# Substitutions in a minibinder against a thiamine-binding protein domain

A surface that mixes hydrocarbon with polar groups poses a problem for any partner: covering the hydrocarbon is favorable, but polar atoms stripped of water need replacement hydrogen bonds. The target here, a thiamine-binding protein domain-containing protein from the PVC group of bacteria, presented such a surface, spread over strands, loops and a helix.

Target sequence: MIIQAEVSFYPLRTEAVGIEVNRFLTSLRQSGLQVQTGSMSSRITGELAEVFAALTDAFSEVAVHSEGVLVVKASNACPPAGD

The starting design was a 94-residue minibinder that met this surface with its β-strands.

Starting sequence: SPPTIEIETVPLGEGTTLYAVALTEGNDVYLALFEVDEDNEARQLNDAYFRIEDGELVYVPRPVSRRRLEEMVEMARETLRRRGLDIEFELADN

Co-folded model of the target and the binder:
């Protein structure tokens, strides 16, 4: 099942917000999924289990060191046009 | 195009809420995170500056200027007031 997810990550109580956001995004892109980054969120398209596995890995990698907030809005209602 | 502001709120529990404020101007993105308590007093947690380059958000290791933070707060205050919220923002020193 192909889904689209809009995700945001907000590291808390760290002086290194930019570094932690970059680490999250880098981990997410290493998943091989298509990631389109906007100003406040990233949009990811892929198989349901694969998307959530990538999110789990990315969040786990940054959350080990500090508190963070991950926001996920996921949908299967508008599949990508394909390529 | 004029600068745009985006605000995301996330409950943190125990009467506190995260307010994530992003100001976008062209390819420049300024992020400020605030913790808002039950008295609607917002304390800045941190900030970060990014650029959008080739469709990617690139971290720039430079603090968001005090002037830029004040602009972000003013725009956020106006937006929240339209939602019926009167939030008092307190910026971190330097």

All structures, and all judgments of whether binding rose, fell or held, came from computation rather than measurement. Each variant was made from the best design so far and compared with it, and all substitutions were in the binder.

## A48S

Binder A48, in the fourth strand, rested against V17 of the target helix. Relative to the starting design, A48S was predicted to give an equivalent binder. Serine kept that contact and hydrogen-bonded to the backbone of target G18, perhaps just repaying the cost of desolvating its hydroxyl. Alanine was retained.

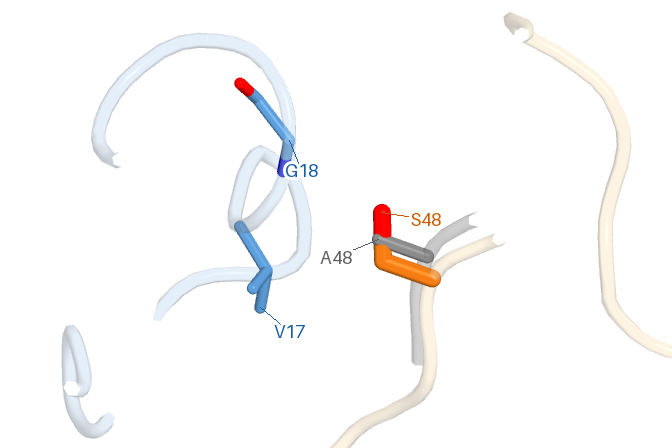
A48S beside target V17 and G18, with the old side chain gray, the new one orange and target residues blue. Throughout, dashed lines are the polar contacts of just the one model drawn; the text counts only contacts that most of the models share.

## L33F/E35Q

In the third strand, L33 lay against target Y10 and V17, while E35 formed a salt bridge with target R13. With L33F/E35Q in place, the modelled binding was weaker. Phenylalanine additionally reached target P11, but glutamine only grazed R13. Either the larger ring or the lost charge could have been responsible, and neither substitution was kept.

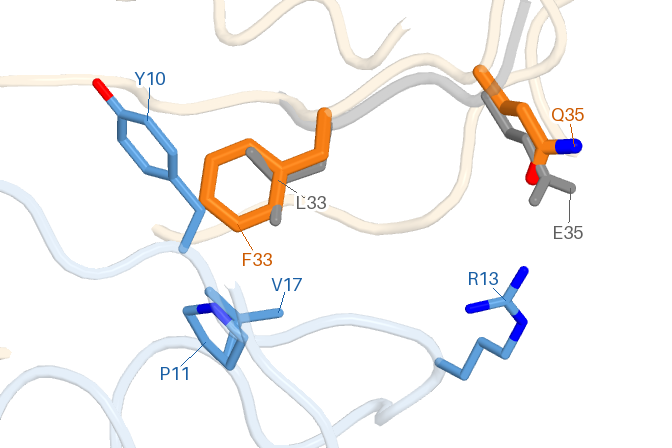
L33F/E35Q with target Y10, P11, R13 and V17.

## E56D

E56, in the fifth strand, leaned on R29 of the target helix. The E56D form was predicted to grip the target about as tightly and was not adopted. Aspartate made a salt bridge with R29, but ion pairs exposed to water often yield little, which may have been the case here.

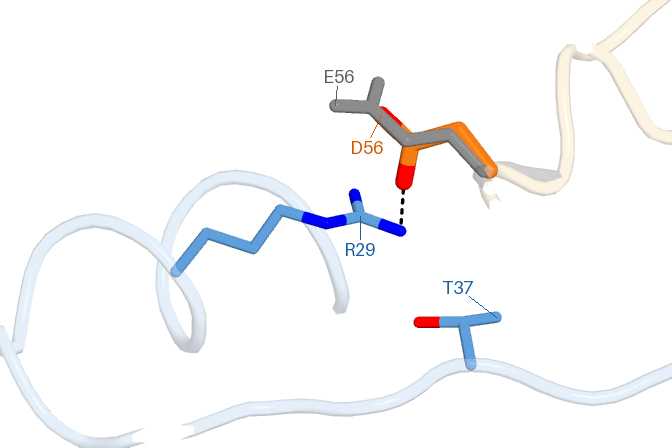
E56D with target R29 and T37.

## E8I

E8, in the first strand, hydrogen-bonded to target Y10 and lay against both that residue and target V71. The predicted effect of E8I was a large loss of binding, so glutamate stayed. Isoleucine touched target Y10 and M40, but lacked the hydrogen bond and the V71 contact. Hydrocarbon alone apparently could not replace a carboxylate suited to the tyrosine hydroxyl.

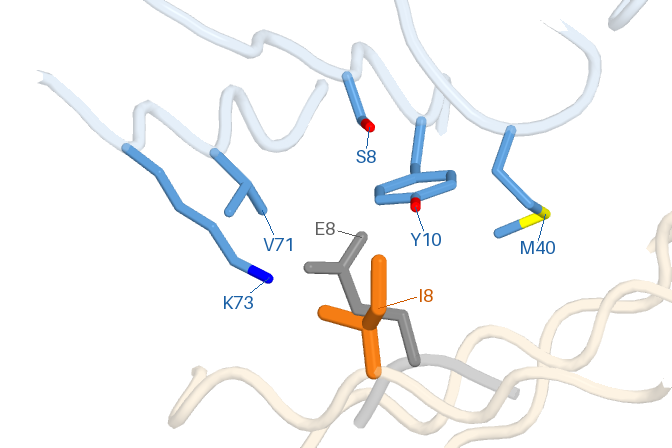
E8I among target S8, Y10, M40, V71 and K73.

## L12A

The binder's L12, in the first strand, only brushed the target's L12 and V69. L12A was predicted to make a poorer binder and was dropped. Alanine had no persistent contact with the target. So marginal a contact hardly explained the loss; the leucine may also have supported neighboring binder side chains.

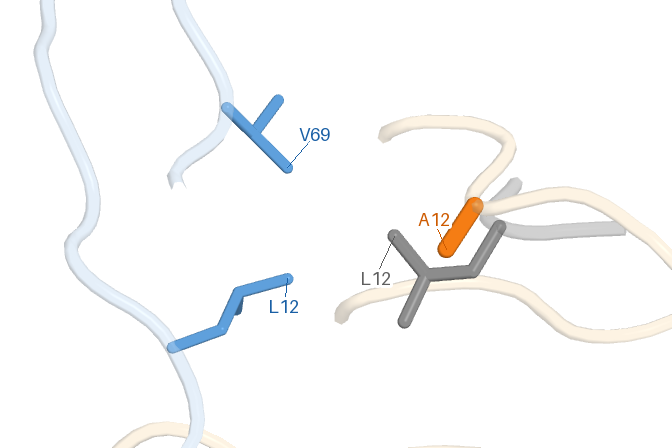
Binder L12A opposite target L12 and V69.

## N46S/I52F

In the fourth strand, N46 hydrogen-bonded to the backbone of target T14 and E15 and touched target E15 and V17, whereas I52 made no lasting contact. With N46S/I52F in place, the binder was expected to bind better, and this became the best design so far.

Serine kept only the V17 contact, and the salt bridge from binder E35 to target R13 disappeared. Phenylalanine, however, settled against target G38 and S39. Glycine leaves its backbone accessible to a flat ring, a plausible source of the gain, although this variant did not separate the two substitutions.

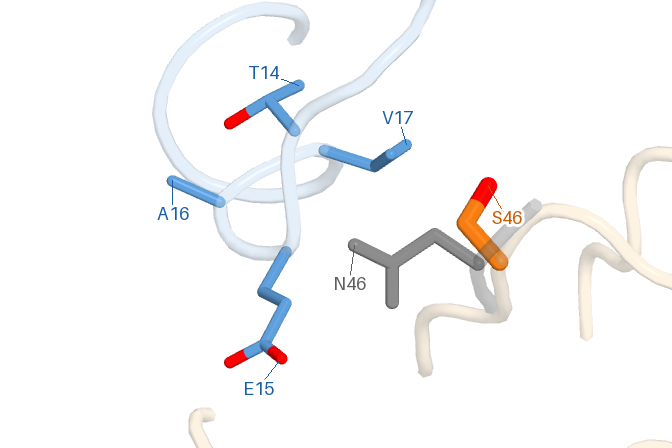
N46S near target T14, E15, A16 and V17.

## A48F

Binder A48 still sat against target V17. The A48F form was predicted to hold the target far less tightly and was discarded. Phenylalanine touched V17 too, but binder F50 lost target G18 and binder Y59 lost target I19. Since serine had been tolerated, the likely difficulty was bulk that pushed the helix away from neighboring side chains.

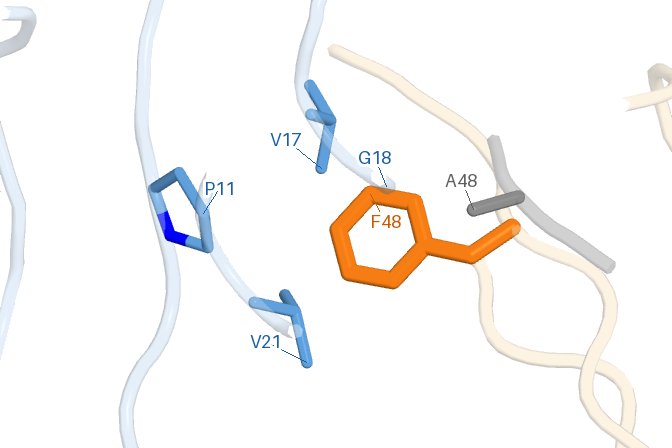
A48F with target P11, V17, G18 and V21.

## E6Y

E6, in the first strand, hydrogen-bonded to target S39 and lay against target M40. E6Y reduced the computed engagement of the target and was not kept. Tyrosine preserved the M40 contact without the hydrogen bond, and binder T24 replaced binder A22 against M40. The ring may have disturbed the fit around this loop.

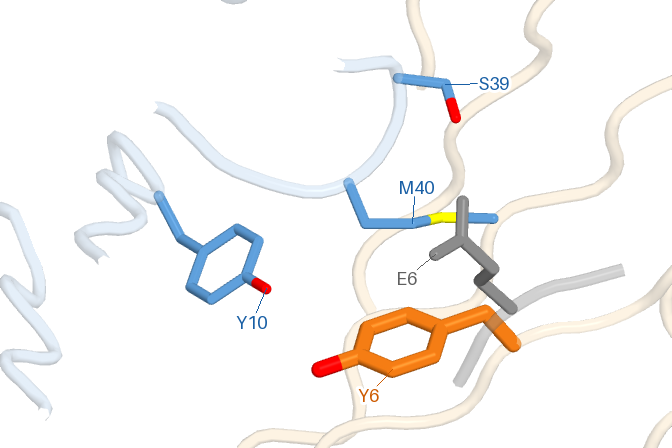
E6Y with target Y10, S39 and M40.

## F52Y

Binder F52 covered target G38 and S39. Relative to the best design so far, F52Y gave a poorer predicted binder, so phenylalanine remained. Tyrosine hydrogen-bonded to the S39 backbone but no longer packed against the loop. Accommodating the hydroxyl probably cost the ring its close fit.

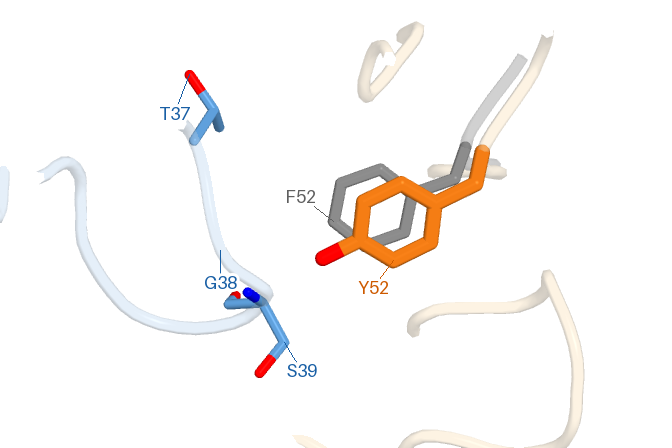
F52Y beside target T37, G38 and S39.

## E8I/L33M

Binder E8 was hydrogen-bonded to target Y10 and touched target V71, and binder L33 also rested on Y10. With E8I/L33M in place, modelled binding was far weaker, and the pair was set aside. Methionine extended to target P11 and V17, while isoleucine again lacked the hydrogen bond. The earlier result for E8I alone suggested that it was sufficient to explain the loss.

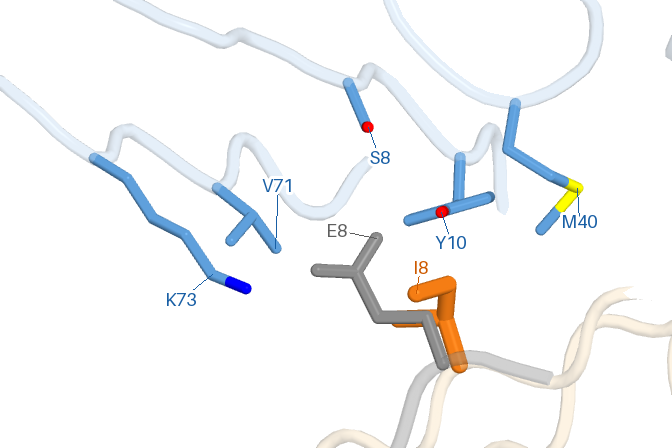
E8I with target S8, Y10, M40, V71 and K73.

## Y59N

Y59, in the fifth strand, lay against G18 and I19 of the target helix. The Y59N form was predicted to grip more tightly and became the best design so far. Asparagine kept the G18 contact, and the binder backbone at both positions 57 and 59 now hydrogen-bonded to target N22. Removing the ring probably let the strand approach the N22 amide, which can both donate and accept hydrogen bonds.

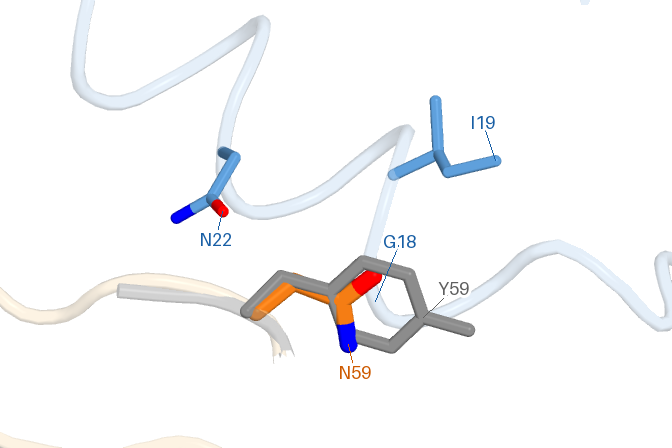
Y59N beside target G18, I19 and N22.

## S46D/N59Y

Binder S46 made only glancing contact with target T14 and V17; binder N59 touched target G18 and bonded through its backbone to target N22. S46D/N59Y lowered the predicted engagement and was not carried forward. Aspartate hydrogen-bonded to the V17 backbone and tyrosine regained target I19, but the binder's backbone bonds to N22 vanished. This fitted the idea of an obstructing ring, though S46D may have contributed.

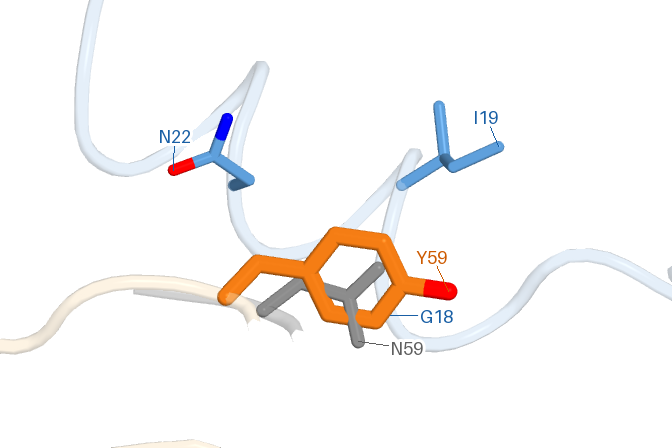
N59Y beside target G18, I19 and N22.

## F50L

F50, in the fourth strand, spanned target G18 and V21. F50L was predicted to make a poorer binder, and phenylalanine was retained. Leucine touched only G18, and the backbone bond from binder N59 to target N22 was lost. The broader ring seemed both to cover the helix and to steady the neighboring strand.

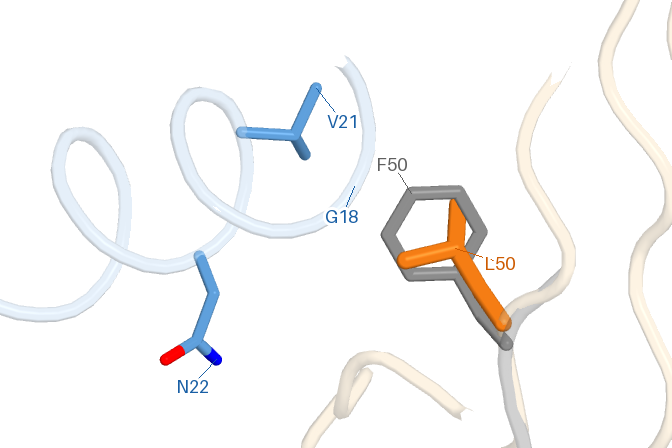
F50L with target G18, V21 and N22.

## E8F

By this stage binder E8 hydrogen-bonded to target S8 as well as Y10, and still touched target V71. With E8F in place, the binder was expected to bind far worse, and the variant was rejected. Like isoleucine, phenylalanine met target Y10 and M40 without hydrogen bonding. The two hydroxyls evidently favored a polar partner over either nonpolar shape.

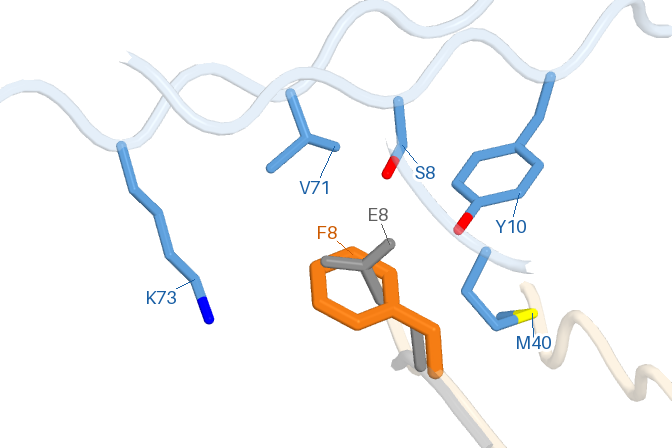
E8F among target S8, Y10, M40, V71 and K73.

## L57K/N59E

Binder L57 and N59 both offered backbone hydrogen bonds to target N22, and N59 also touched target G18. The L57K/N59E form had a far weaker predicted grip and was not adopted. Lysine lay along target L25, T37 and S39 and hydrogen-bonded to the backbone of target G38 and S39, while glutamate kept the G18 contact. The bonds to N22 were gone, as was that from binder E8 to target S8. The strand may have shifted, but this variant could not show which substitution was responsible.

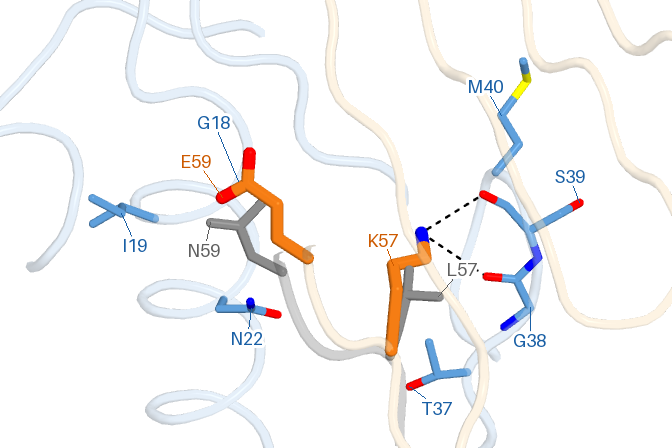
L57K/N59E with target G18, I19, N22, T37, G38, S39 and M40.

## E56R

Binder E56 still rested against target R29. The computed effect of E56R was to leave engagement about the same, and glutamate stayed. Arginine packed against R29 despite their like charges. Together with E56D, this suggested that charge mattered little here, perhaps because water screened it.

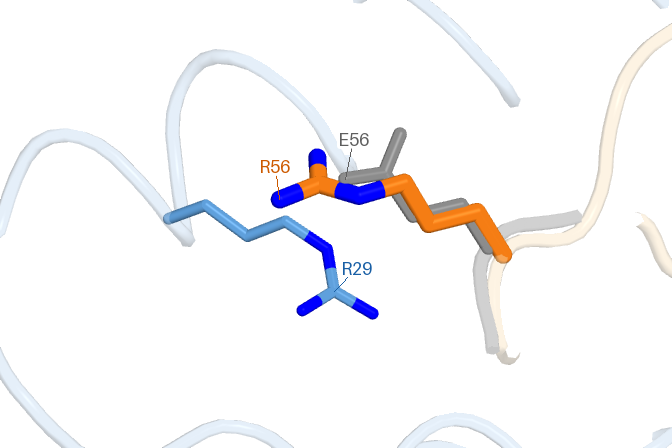
E56R beside target R29.

## E8D/F50Y

Binder E8 bonded to target S8 and Y10 and touched target V71, while binder F50 covered target G18 and V21. E8D/F50Y was predicted to make a far poorer binder, and neither substitution was kept. Tyrosine preserved the helix contacts; aspartate held Y10 but lost S8 and V71. The shorter carboxylate probably lacked the necessary reach, although a penalty from the added hydroxyl could not be excluded.

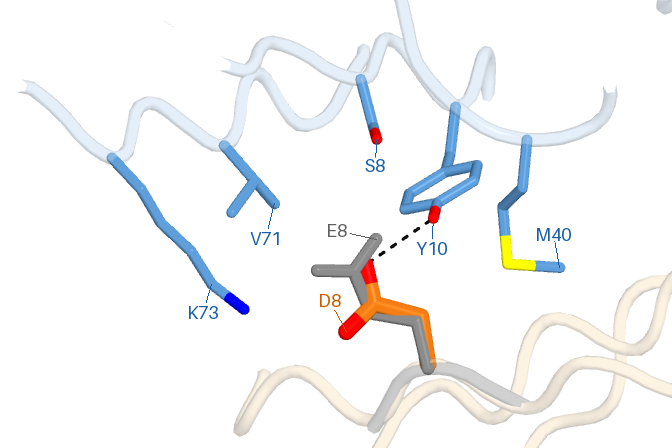
E8D among target S8, Y10, M40, V71 and K73.

## L57K

Binder L57 engaged target N22 through its backbone. With L57K alone in place, the modelled binding improved, and this became the best design so far. The N22 bond survived, and lysine added a hydrogen bond to the backbone of target S39, its long, flexible side chain presumably reaching a carbonyl. Binder E6 lost its bond to S39, which therefore seemed dispensable. The result also implicated N59E, alone or in combination with lysine, in the large predicted loss with L57K/N59E.

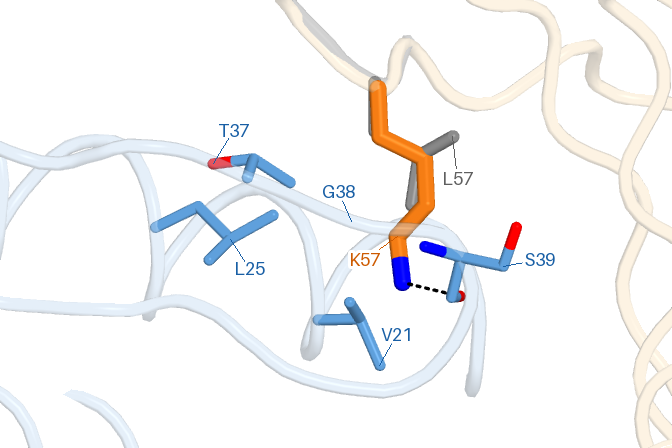
L57K with target V21, L25, T37, G38 and S39.

## F52I

Binder F52 now lay across target T37, G38 and S39. The F52I form was predicted to grip less tightly and was discarded. Isoleucine made no sustained contact with the target, and new hydrogen bonds from binder E6 to target S39 and from the backbone of binder G55 to target R29 did not compensate. This reversal isolated the ring's contribution and supported its role in the gain from N46S/I52F.

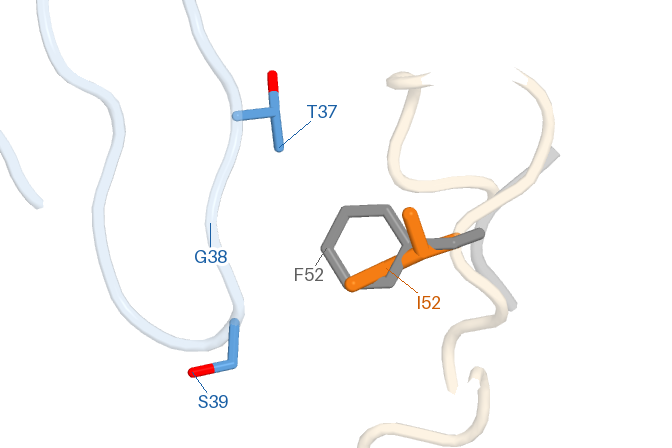
F52I beside target T37, G38 and S39.

## The design carrying N46S/I52F/L57K/Y59N

The best design overall carried these four substitutions. It was predicted to bind far better than the starting design, and its interface was modelled with confidence.

Final sequence: SPPTIEIETVPLGEGTTLYAVALTEGNDVYLALFEVDEDNEARQLSDAYFRFEDGEKVNVPRPVSRRRLEEMVEMARETLRRRGLDIEFELADN

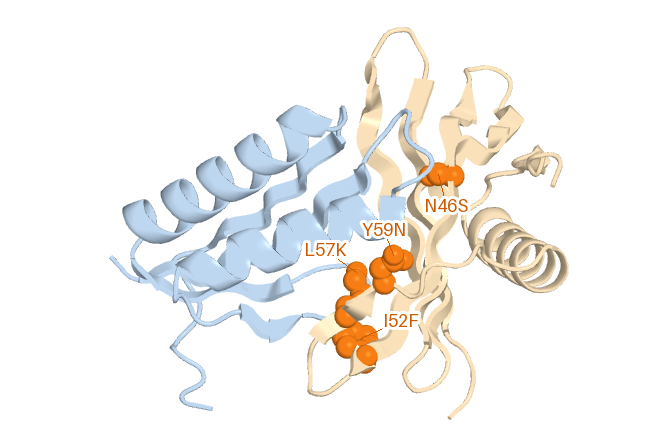
The final complex, with the target pale blue, the binder pale orange and side chains that differ from the start as orange spheres.

## What the predictions favor

On the target's strands, the predictions favored glutamate at binder position 8. In the final model it hydrogen-bonded to target Y10, touched target V71 and formed a salt bridge with target K73. Every variant that replaced it suffered a large predicted loss. Binder V10, L18, A20 and L33 supplied the surrounding nonpolar contacts with target Y10, L12 and V69, and binder position 12 preferred leucine to alanine.

Along the target helix, the predictions favored alanine or serine at binder position 48 and phenylalanine at position 50, over target G18 and V21. Asparagine was preferred at binder position 59, apparently because it let the backbone reach target N22. At the target loop around G38 and S39, they favored phenylalanine at binder position 52 and lysine at position 57. Binder position 56 accepted either charge.

The choices to avoid in the binder were nonpolar residues at position 8, aromatic rings at 6, 48 and 59, tyrosine or isoleucine at 52, leucine at 50, and probably glutamate at 59. Added hydrogen bonds and salt bridges did not reliably improve predicted binding, and appeared most useful when the surrounding fit was preserved.